Client: One glutamate stands out on this target, a Glyoxalase/fosfomycin resistance/dioxygenase domain-containing protein from Eubacteriales: it sits in a loop, and several side chains of our minibinder crowd around it. Before we number anything, here is the target sequence: MEMKLTYIAIHTAKPERMKDFYVKYLGAVVDEPRPVGKEGPEADTGLADRASCRTVYNLSFEGGVKIRLVPERPVIGDTSSAVSPAMQARPSYSVCLTFTVGSRKRVNELTGRLITEGYDVIYEPGFYGMEHYSSSVFDPEGNVIELVA
And here is the starting binder, our first reference: MEFEELIREVAAFVEDIVNGREPTEEEYDRIRRFARRQRRRNPDFHLRLRNEGDDFILSIYLNGDFFRVRQEDDDGRRERLRFDFYDDEEE

The predicted pose of the binder on its target:
Amino acid sequence: MEMKLTYIAIHTAKPERMKDFYVKYLGAVVDEPRPVGKEGPEADTGLADRASCRTVYNLSFEGGVKIRLVPERPVIGDTSSAVSPAMQARPSYSVCLTFTVGSRKRVNELTGRLITEGYDVIYEPGFYGMEHYSSSVFDPEGNVIELVA
Amino acid sequence: MEFEELIREVAAFVEDIVNGREPTEEEYDRIRRFARRQRRRNPDFHLRLRNEGDDFILSIYLNGDFFRVRQEDDDGRRERLRFDFYDDEEE
């Protein structure tokens, strides 16, 4: 039995915005939501949601890839100047999510729509030292998204 | 009016407003209103303005085509817009 990548977890303070972005622009389908702390991977903290049940969104894409959006929990302790900048969790550029969108025209169309909707474009469509046509944008958390033909 | 004619019209409109420099806020508003009018007729029309160094870049998205219009600083010899087309399908 070969090992398989089951999903990529993205921790976010903006789970609704992130879910809407991936569904609206990147072809994600939301699997049936699961309440925190019951079924699914044992990656949750096991904390019982007090008055606000955290919803973990499971996003499925063509090809079987899954992304799980995990709501961030409050940092334990004072959030003012008690936490040094070096201790804060920060978005990382070590990972880039690349989506094949099917054609050069679709790369153009999606990039243009994202521009009009106010998203930050890293680079506009074109050929960048490679054979494939691509553009790149940030998602609402600042993760790097690459759109390829 | 055909694709190339529309693109040239947009470029001329923007050039006449900004005259090869960073737009003022009022000029940006005029260009935004123009873009909104175009999108009412064609929802896939999108427009982006930016500087790259000393170059003023106008990017136009229309019906799956992408056009980049660049004002090049060619050693001060030329200040006209140049069109780069990225919409061609190879045969």
């Amino acid at each position: 039995m070969e090992m398989k990548l089951t999903y990529i977890a993205i921790h976010t303070a903006k789970p609704e915005r992130m879910k809407d972005f991936y569904v609206k622009y990147l072809g994600a389908v939301v699997d049936e939501p699961r309440p925190v702390g019951k079924e699914g991977p044992e990656a949750d903290t096991g904390l019982a949601d007090r008055a606000s049940c955290r919803t973990v969104y499971n996003l499925s894409f063509e090809g079987g890839v899954k992304i799980r959006l995990v709501p961030e929990r409050p940092v334990i302790g004072d959030t003012s100047s008690a936490v040094s900048p070096a201790m804060q969790a920060r978005p990382s550029y070590s990972v880039c999510l690349t989506f094949t969108v099917g054609s050069r025209k679709r790369v153009n169309e999606l990039t243009g729509r994202l521009i009009t909707e106010g998203y930050d474009v890293i680079y506009e469509p074109g050929f960048y030292g490679m054979e494939h046509y691509s553009s790149s944008v940030f998602d609402p958390e600042g993760n790097v998204i690459e759109l390829v033909a | 009016m055909e694709f190339e004619e529309l693109i040239r019209e947009v470029a001329a409109f923007v050039e006449d407003i900004v005259n090869g420099r960073e737009p003022t806020e009022e000029e940006y508003d005029r260009i935004r209103r123009f873009a909104r009018r175009q999108r009412r007729r064609n929802p896939d029309f999108h427009l982006r303005l930016r500087n790259e160094g000393d170059d003023f870049i106008l990017s136009i998205y229309l019906n799956g085509d992408f056009f980049r219009v660049r004002q090049e600083d060619d050693d001060g010899r030329r200040e006209r817009l140049r069109f780069d087309f990225y919409d061609d399908e190879e045969e």

Consultant: That glutamate is the target's E124. In the starting model, the binder's R48 and R50 form salt bridges with it, S59 and Y61 hydrogen-bond to it, and F66 packs against it. The rest of the site is mostly helix, running from R104 to T116. Keep in mind that structures and binding verdicts alike are computed from modelled interfaces, not measured.

Client: Start at the binder's C-terminal tail. What does the mutant with the swaps D88T and E90D do?

Consultant: It is predicted to bind about as well as the reference, which therefore stays. T88 now packs on the target's R104 and K105, where D88 only grazes R104. In exchange, E90 gives up its salt bridge with R104, and D90 finds no lasting partner. Aspartate is shorter than glutamate, so it may simply not reach.

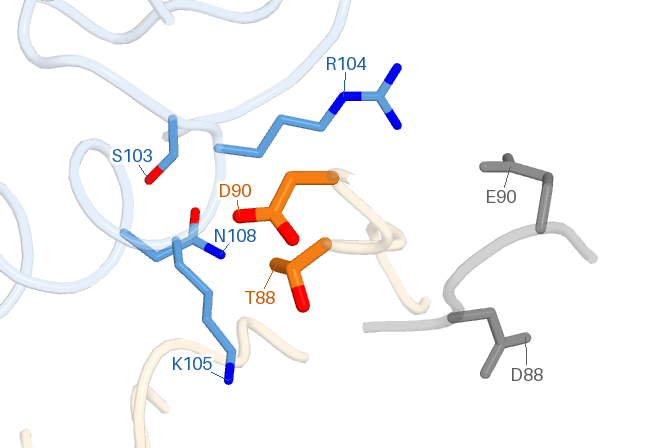
D88T and E90D near the target's R104 and K105, with the old side chains in gray, the new ones in orange and the target's residues in blue. Here and below, any dashes link polar atoms that lie close in one sampled model; only those that persist from model to model count as bonds in the text.

Client: Next, two swaps nearer the middle: H46Q in strand 1 and G64H in a loop.

Consultant: This mutant is predicted to bind much more weakly, so the reference stays. H46 packs on the target's G112, R113 and T116, and its side chain hydrogen-bonds to T116 and to the backbone of G112. G64 offers a hydrogen bond from its own backbone to N108. With both swaps in place, the model finds no dependable placement for the binder. Glutamine is polar but lacks histidine's ring, which may matter here, though the pair doesn't show which swap does the harm.

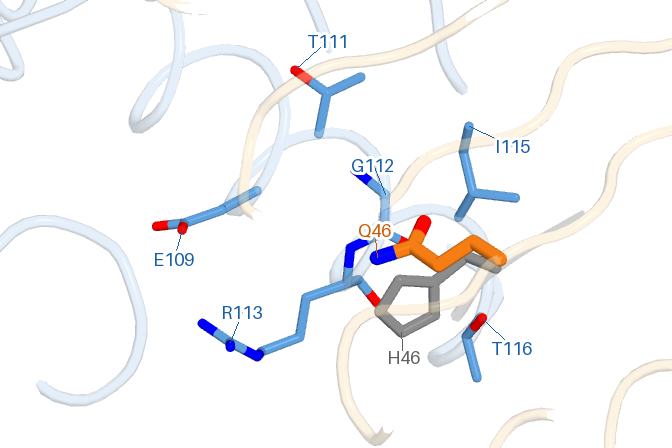
H46Q beside the target's G112, R113 and T116.

Client: Now F66I in strand 3, together with D88T again.

Consultant: The pair is expected to enhance affinity, and both swaps are carried forward into a new reference. I66 still packs on the target's N108 and P125 but leaves E124, which F66 also touches. T88 merely grazes R104, as D88 does. Elsewhere, R39 gains a hydrogen bond to T116, Y61 now packs on E124, and R68 forms a salt bridge with E124. Perhaps the smaller isoleucine lets neighbors settle closer to that glutamate, but D88T comes along, so the credit is shared.

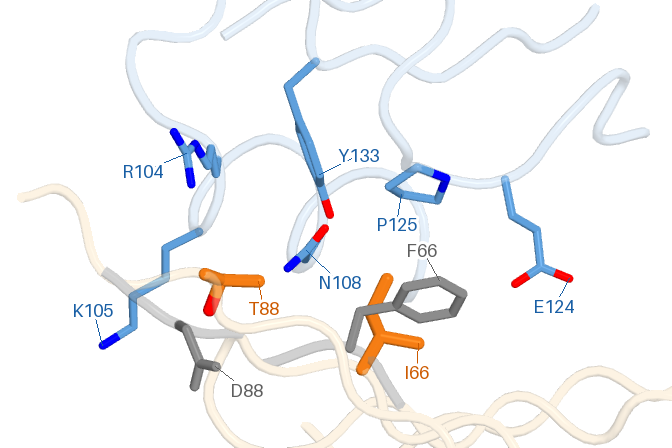
F66I and D88T, with the target's N108, E124, P125 and R104.

Client: From that reference, take R39K in helix 2 and Y61V in strand 2.

Consultant: Affinity is expected to fall sharply, and the reference is unchanged. Y61 is the broadest contact in the interface: it packs on the target's N108, T111, G112, I115, E124 and P125, and hydrogen-bonds to E124. R39 packs on T116 and hydrogen-bonds to it. The mutant has no reliable modelled pose. Valine has neither the ring nor the hydroxyl of tyrosine, a likely loss, but R39K could contribute.

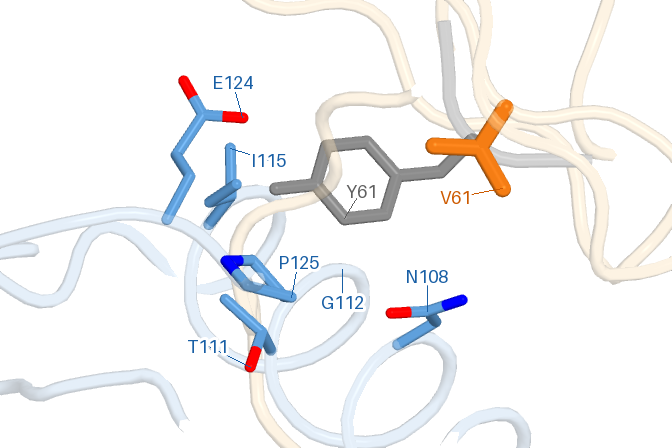
Y61V among the target's N108, T111, G112, I115, E124 and P125.

Client: What about two loop positions, F45H and E90Q?

Consultant: Much weaker binding is predicted, and the reference holds. The contacts don't explain it. F45 only brushes the target's T116, and in this reference E90 touches nothing steadily, yet the mutant loses its well-defined pose. The lesson is modest: a position with little direct contact is not automatically free to change.

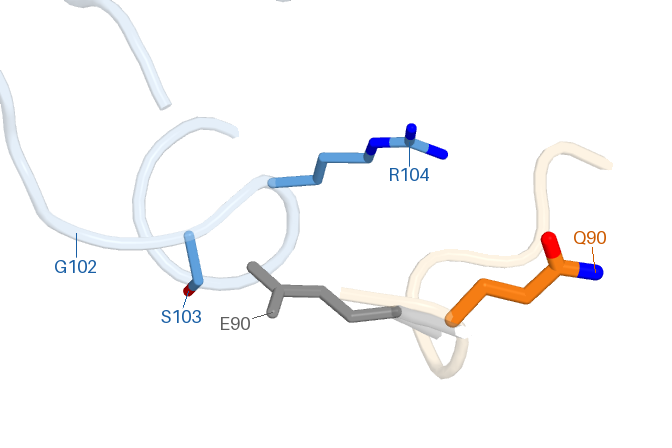
E90Q near the target's G102, S103 and R104.

Client: Back to strand 2 for Y61H, paired with D87R in strand 4.

Consultant: This mutant, too, is predicted to bind far more weakly; the reference stays. Histidine keeps an aromatic ring at 61, but a smaller one, and may not cover the wide patch from N108 to P125 that tyrosine does. D87 is only near the target's R104, where arginine would set like charges facing each other. Either swap could be to blame, and the model offers no trustworthy pose to settle it.

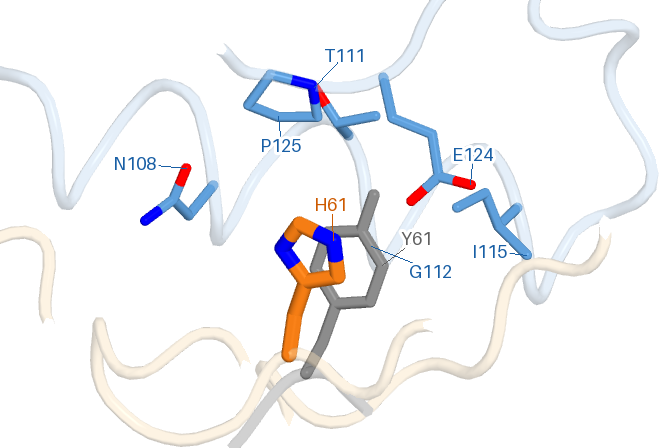
Y61H among the target's N108, T111, G112, I115, E124 and P125.

Client: And G64Q with I66A?

Consultant: A large drop in affinity is expected, so nothing is carried forward. G64 has its backbone hydrogen bond to the target's N108, and I66 packs on N108 and P125, so both swaps fall around the same target residue. Alanine offers much less greasy surface than isoleucine, while glutamine adds bulk where glycine has none. The binder's placement becomes uncertain, and the two effects can't be separated.

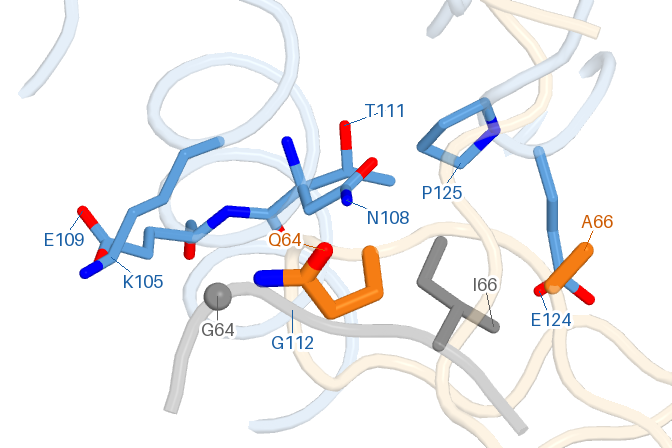
G64Q and I66A around the target's N108 and P125.

Client: Strand 1 next: H46Y and R48L together.

Consultant: The prediction is much weaker binding, and the reference remains. H46 has its packing and two hydrogen bonds at G112 and T116 to lose. R48 packs on the target's I115, V121 and E124, and pairs with E124's charge. None of this can be read with confidence in the mutant. Tyrosine is larger than histidine and may crowd the spot by G112, but R48L is an equal suspect.

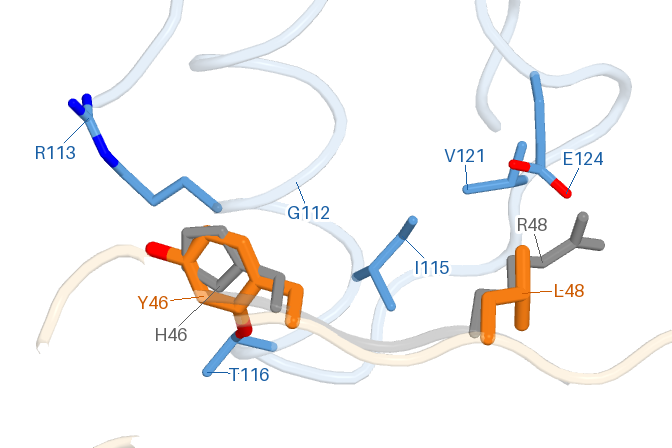
H46Y and R48L, with the target's G112, T116, I115, V121 and E124.

Client: A smaller change at the glycine: G64A, with Y86W in strand 4.

Consultant: It is predicted to bind more weakly, though not drastically so, and the reference stays. Here the pose survives. A64 keeps the backbone hydrogen bond to the target's N108 and even adds packing on K105 and E109. W86 loses the slight touch that Y86 has with Y133. That is a small loss against a visible gain, so the contacts don't account for the result.

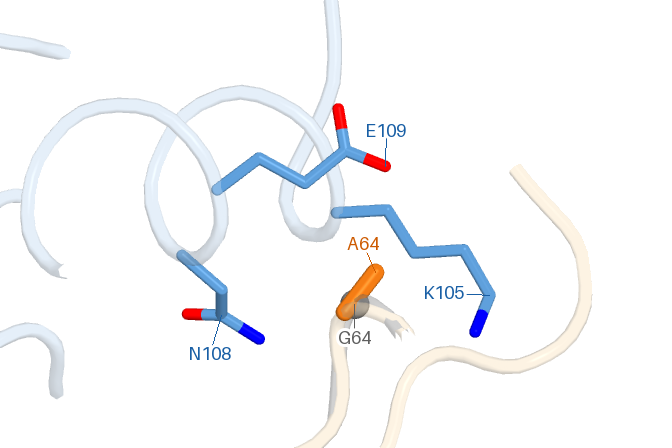
G64A beside the target's K105, N108 and E109.

Client: Then Y61L with G64Y.

Consultant: Affinity is expected to drop steeply; the reference is kept. Leucine is greasy enough to pack, but it has no hydroxyl to replace Y61's hydrogen bond to the target's E124, and no ring. At 64, a large side chain appears where the reference has only a backbone contact with N108. The pose is lost, and the blame can't be divided.

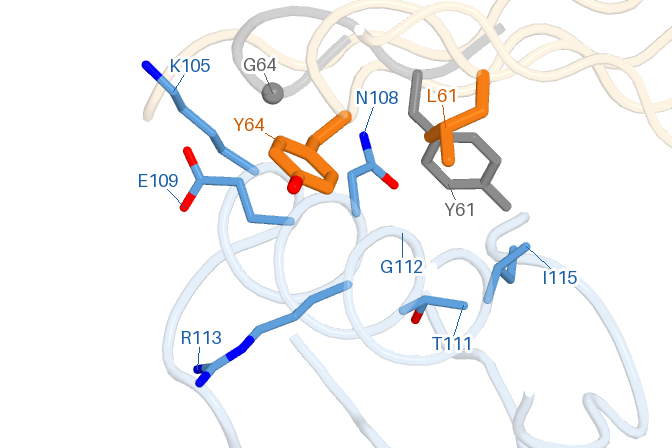
Y61L and G64Y near the target's N108, T111, G112 and I115.

Client: H46Y again, this time with R48V.

Consultant: Again the mutant is predicted to bind far more weakly, and the reference stands. The contacts at stake are those of H46 with G112, R113 and T116, and those of R48 with I115, V121 and E124. H46Y now appears in two failing pairs, which fits the idea that tyrosine is too big there. It isn't proof, because R48 changes both times.

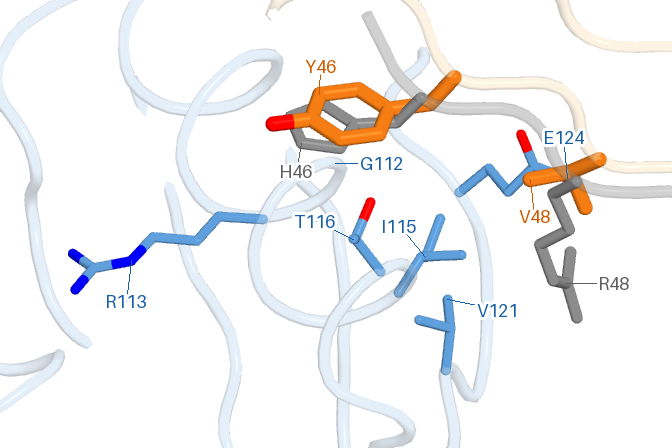
H46Y and R48V, with the target's G112, T116, I115, V121 and E124.

Client: How does I66T fare, with E90A alongside?

Consultant: Poorly: much weaker binding is predicted, and the reference is retained. I66 packs on the target's N108 and P125, and threonine is more polar, so it probably suits that packing less well. E90 has no steady contact to lose. Suspicion leans toward 66, but E90Q also sits in a failing pair, so E90A isn't cleared.

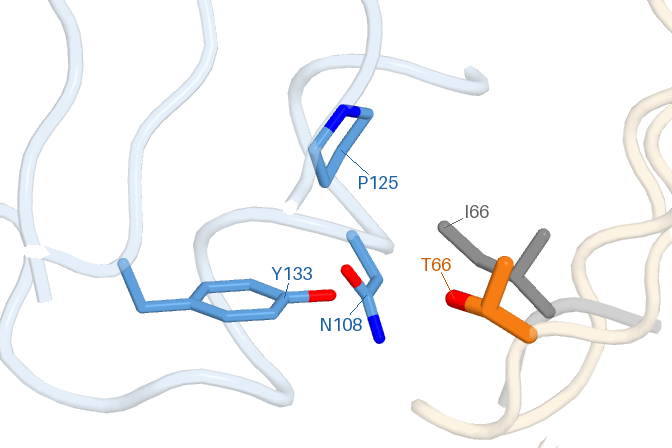
I66T near the target's N108 and P125.

Client: G64Y returns, now with Y86V.

Consultant: The expected loss of affinity is large, and the reference doesn't move. Y86 only skims the target's Y133, so little direct contact is at risk there. G64Y again puts a bulky ring beside the helix carrying N108, and again no convincing pose emerges. Crowding is a reasonable inference, but G64Y is never tried alone.

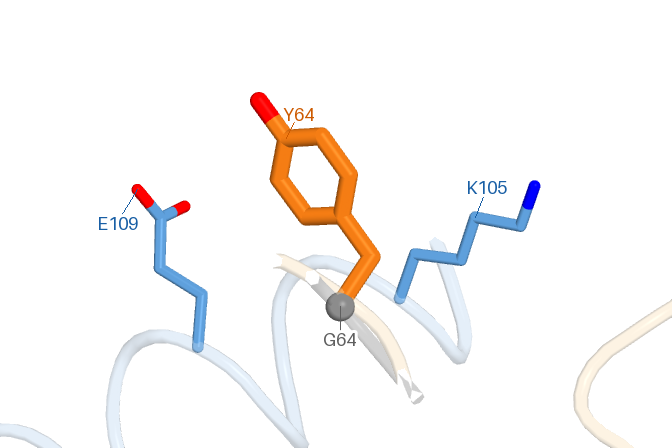
G64Y beside the target's K105 and E109.

Client: R48P in strand 1 and Y61W in strand 2?

Consultant: Predicted binding is much weaker, so neither swap is kept. Proline is a poor fit for a strand, because its backbone lacks the N–H that strands use to pair. Tryptophan keeps an aromatic surface at 61 but is larger and has no hydroxyl for the target's E124. Two central positions change at once and the pose dissolves, so neither can be singled out.

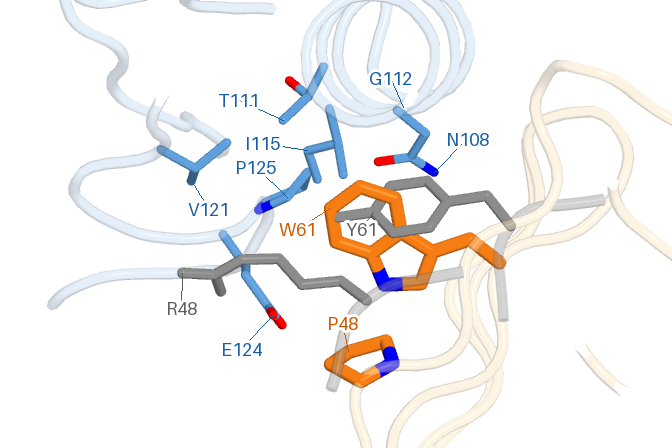
R48P and Y61W around the target's I115, V121, E124 and P125.

Client: Now V10T in helix 1 with R48Y.

Consultant: This mutant is predicted to bind more tightly, and both swaps enter the new reference. Y48 packs on the same three target residues as R48, I115, V121 and E124, but without the salt bridge. Y61 stops packing on E124 while keeping its hydrogen bond to it. An aromatic ring probably suits the greasy I115 and V121, and R50 and R68 still pair with E124's charge. Position 10 touches nothing before or after, so V10T's share is unknown.

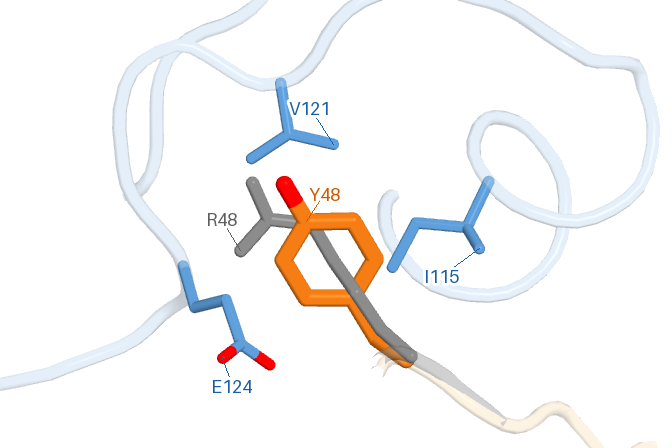
R48Y against the target's I115, V121 and E124.

Client: G64R with I66S, from this new reference?

Consultant: Much weaker binding is predicted; the reference stays. Serine is small and polar where I66 packs on the target's N108 and P125. Arginine brings both bulk and a positive charge close to K105, which is also positive. Either could disturb the fit, and the model no longer places the binder with confidence.

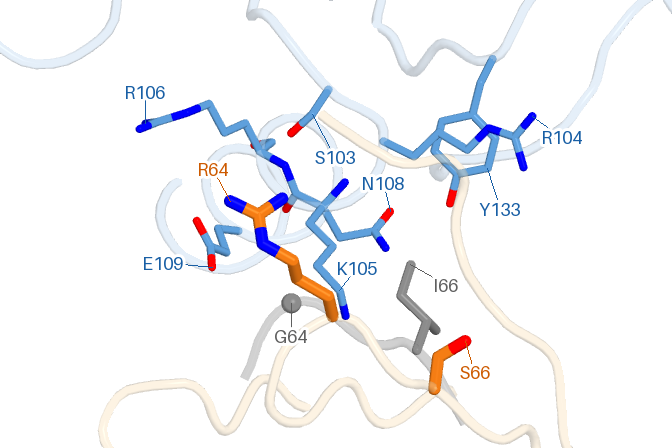
G64R and I66S near the target's K105, N108 and E109.

Client: Last, the tail once more: E89D and E90D.

Consultant: Predicted affinity is essentially unchanged, so the reference is kept as it is. E89 barely meets the target's R104 and Y133, and D89 meets neither steadily; position 90 is free of contact both ways. The binder's D65 also loses its salt bridge with K105. Since the charges at 89 and 90 are preserved and little contact is at stake, a flat result is plausible.

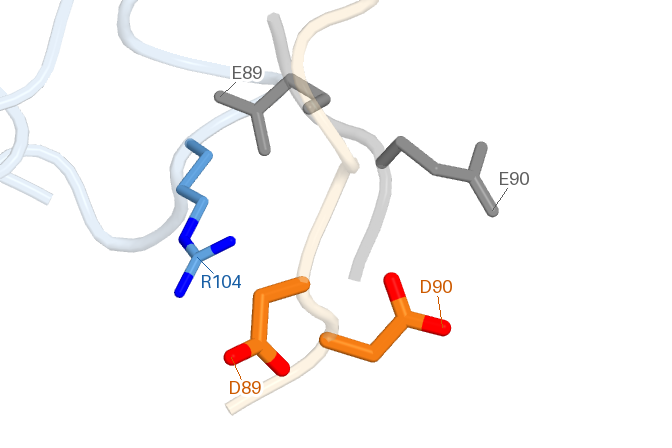
E89D and E90D near the target's R104.

Client: So which design comes out on top?

Consultant: The one carrying F66I, D88T, V10T and R48Y, predicted to bind far more tightly than the start: MEFEELIRETAAFVEDIVNGREPTEEEYDRIRRFARRQRRRNPDFHLYLRNEGDDFILSIYLNGDIFRVRQEDDDGRRERLRFDFYDTEEE

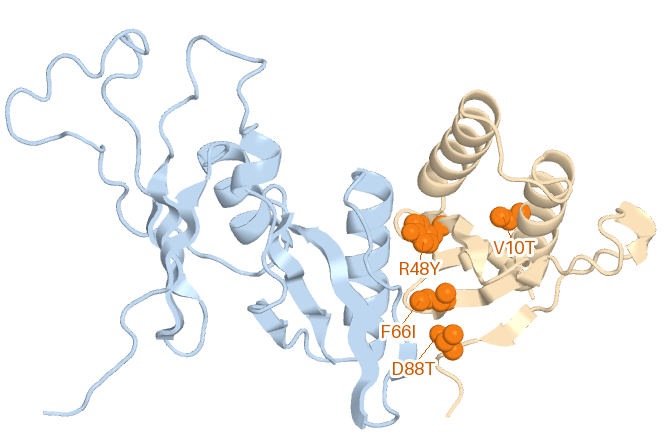
The whole final complex, with the target in pale blue, the binder in pale orange and the side chains that differ from the start as orange spheres.

Client: What does this target want from a binder, then?

Consultant: The predictions favor answering E124 with positive charge and polar groups: R50 and R68 form salt bridges with it, while S59 and Y61 hydrogen-bond to it. Beside it, an aromatic at 48 is favored for packing on I115 and V121. Leucine, valine and proline there appear only in failing pairs, so the case against them is open.

At 61, keep tyrosine, which combines a broad ring with a hydroxyl. Valine, histidine, leucine and tryptophan all coincide with large predicted losses, though never alone. At 46, histidine's compact polar ring serves G112 and T116; glutamine and tyrosine fare badly, again in company.

At 64, glycine looks best. Large side chains accompany steep losses, and even alanine sits in a weaker pair. At 66, a mid-sized greasy side chain is favored: isoleucine is in the improved pair that replaces phenylalanine, while alanine, threonine and serine all sit in failing ones. R39 adds a useful contact with T116.

The tail near R104 tolerates trading glutamate for aspartate, but not evidently losing its charge. Finally, D44 lies close to the target's E109, like charge near like, an untested spot worth exploring. Changing one position at a time would settle much of the doubt.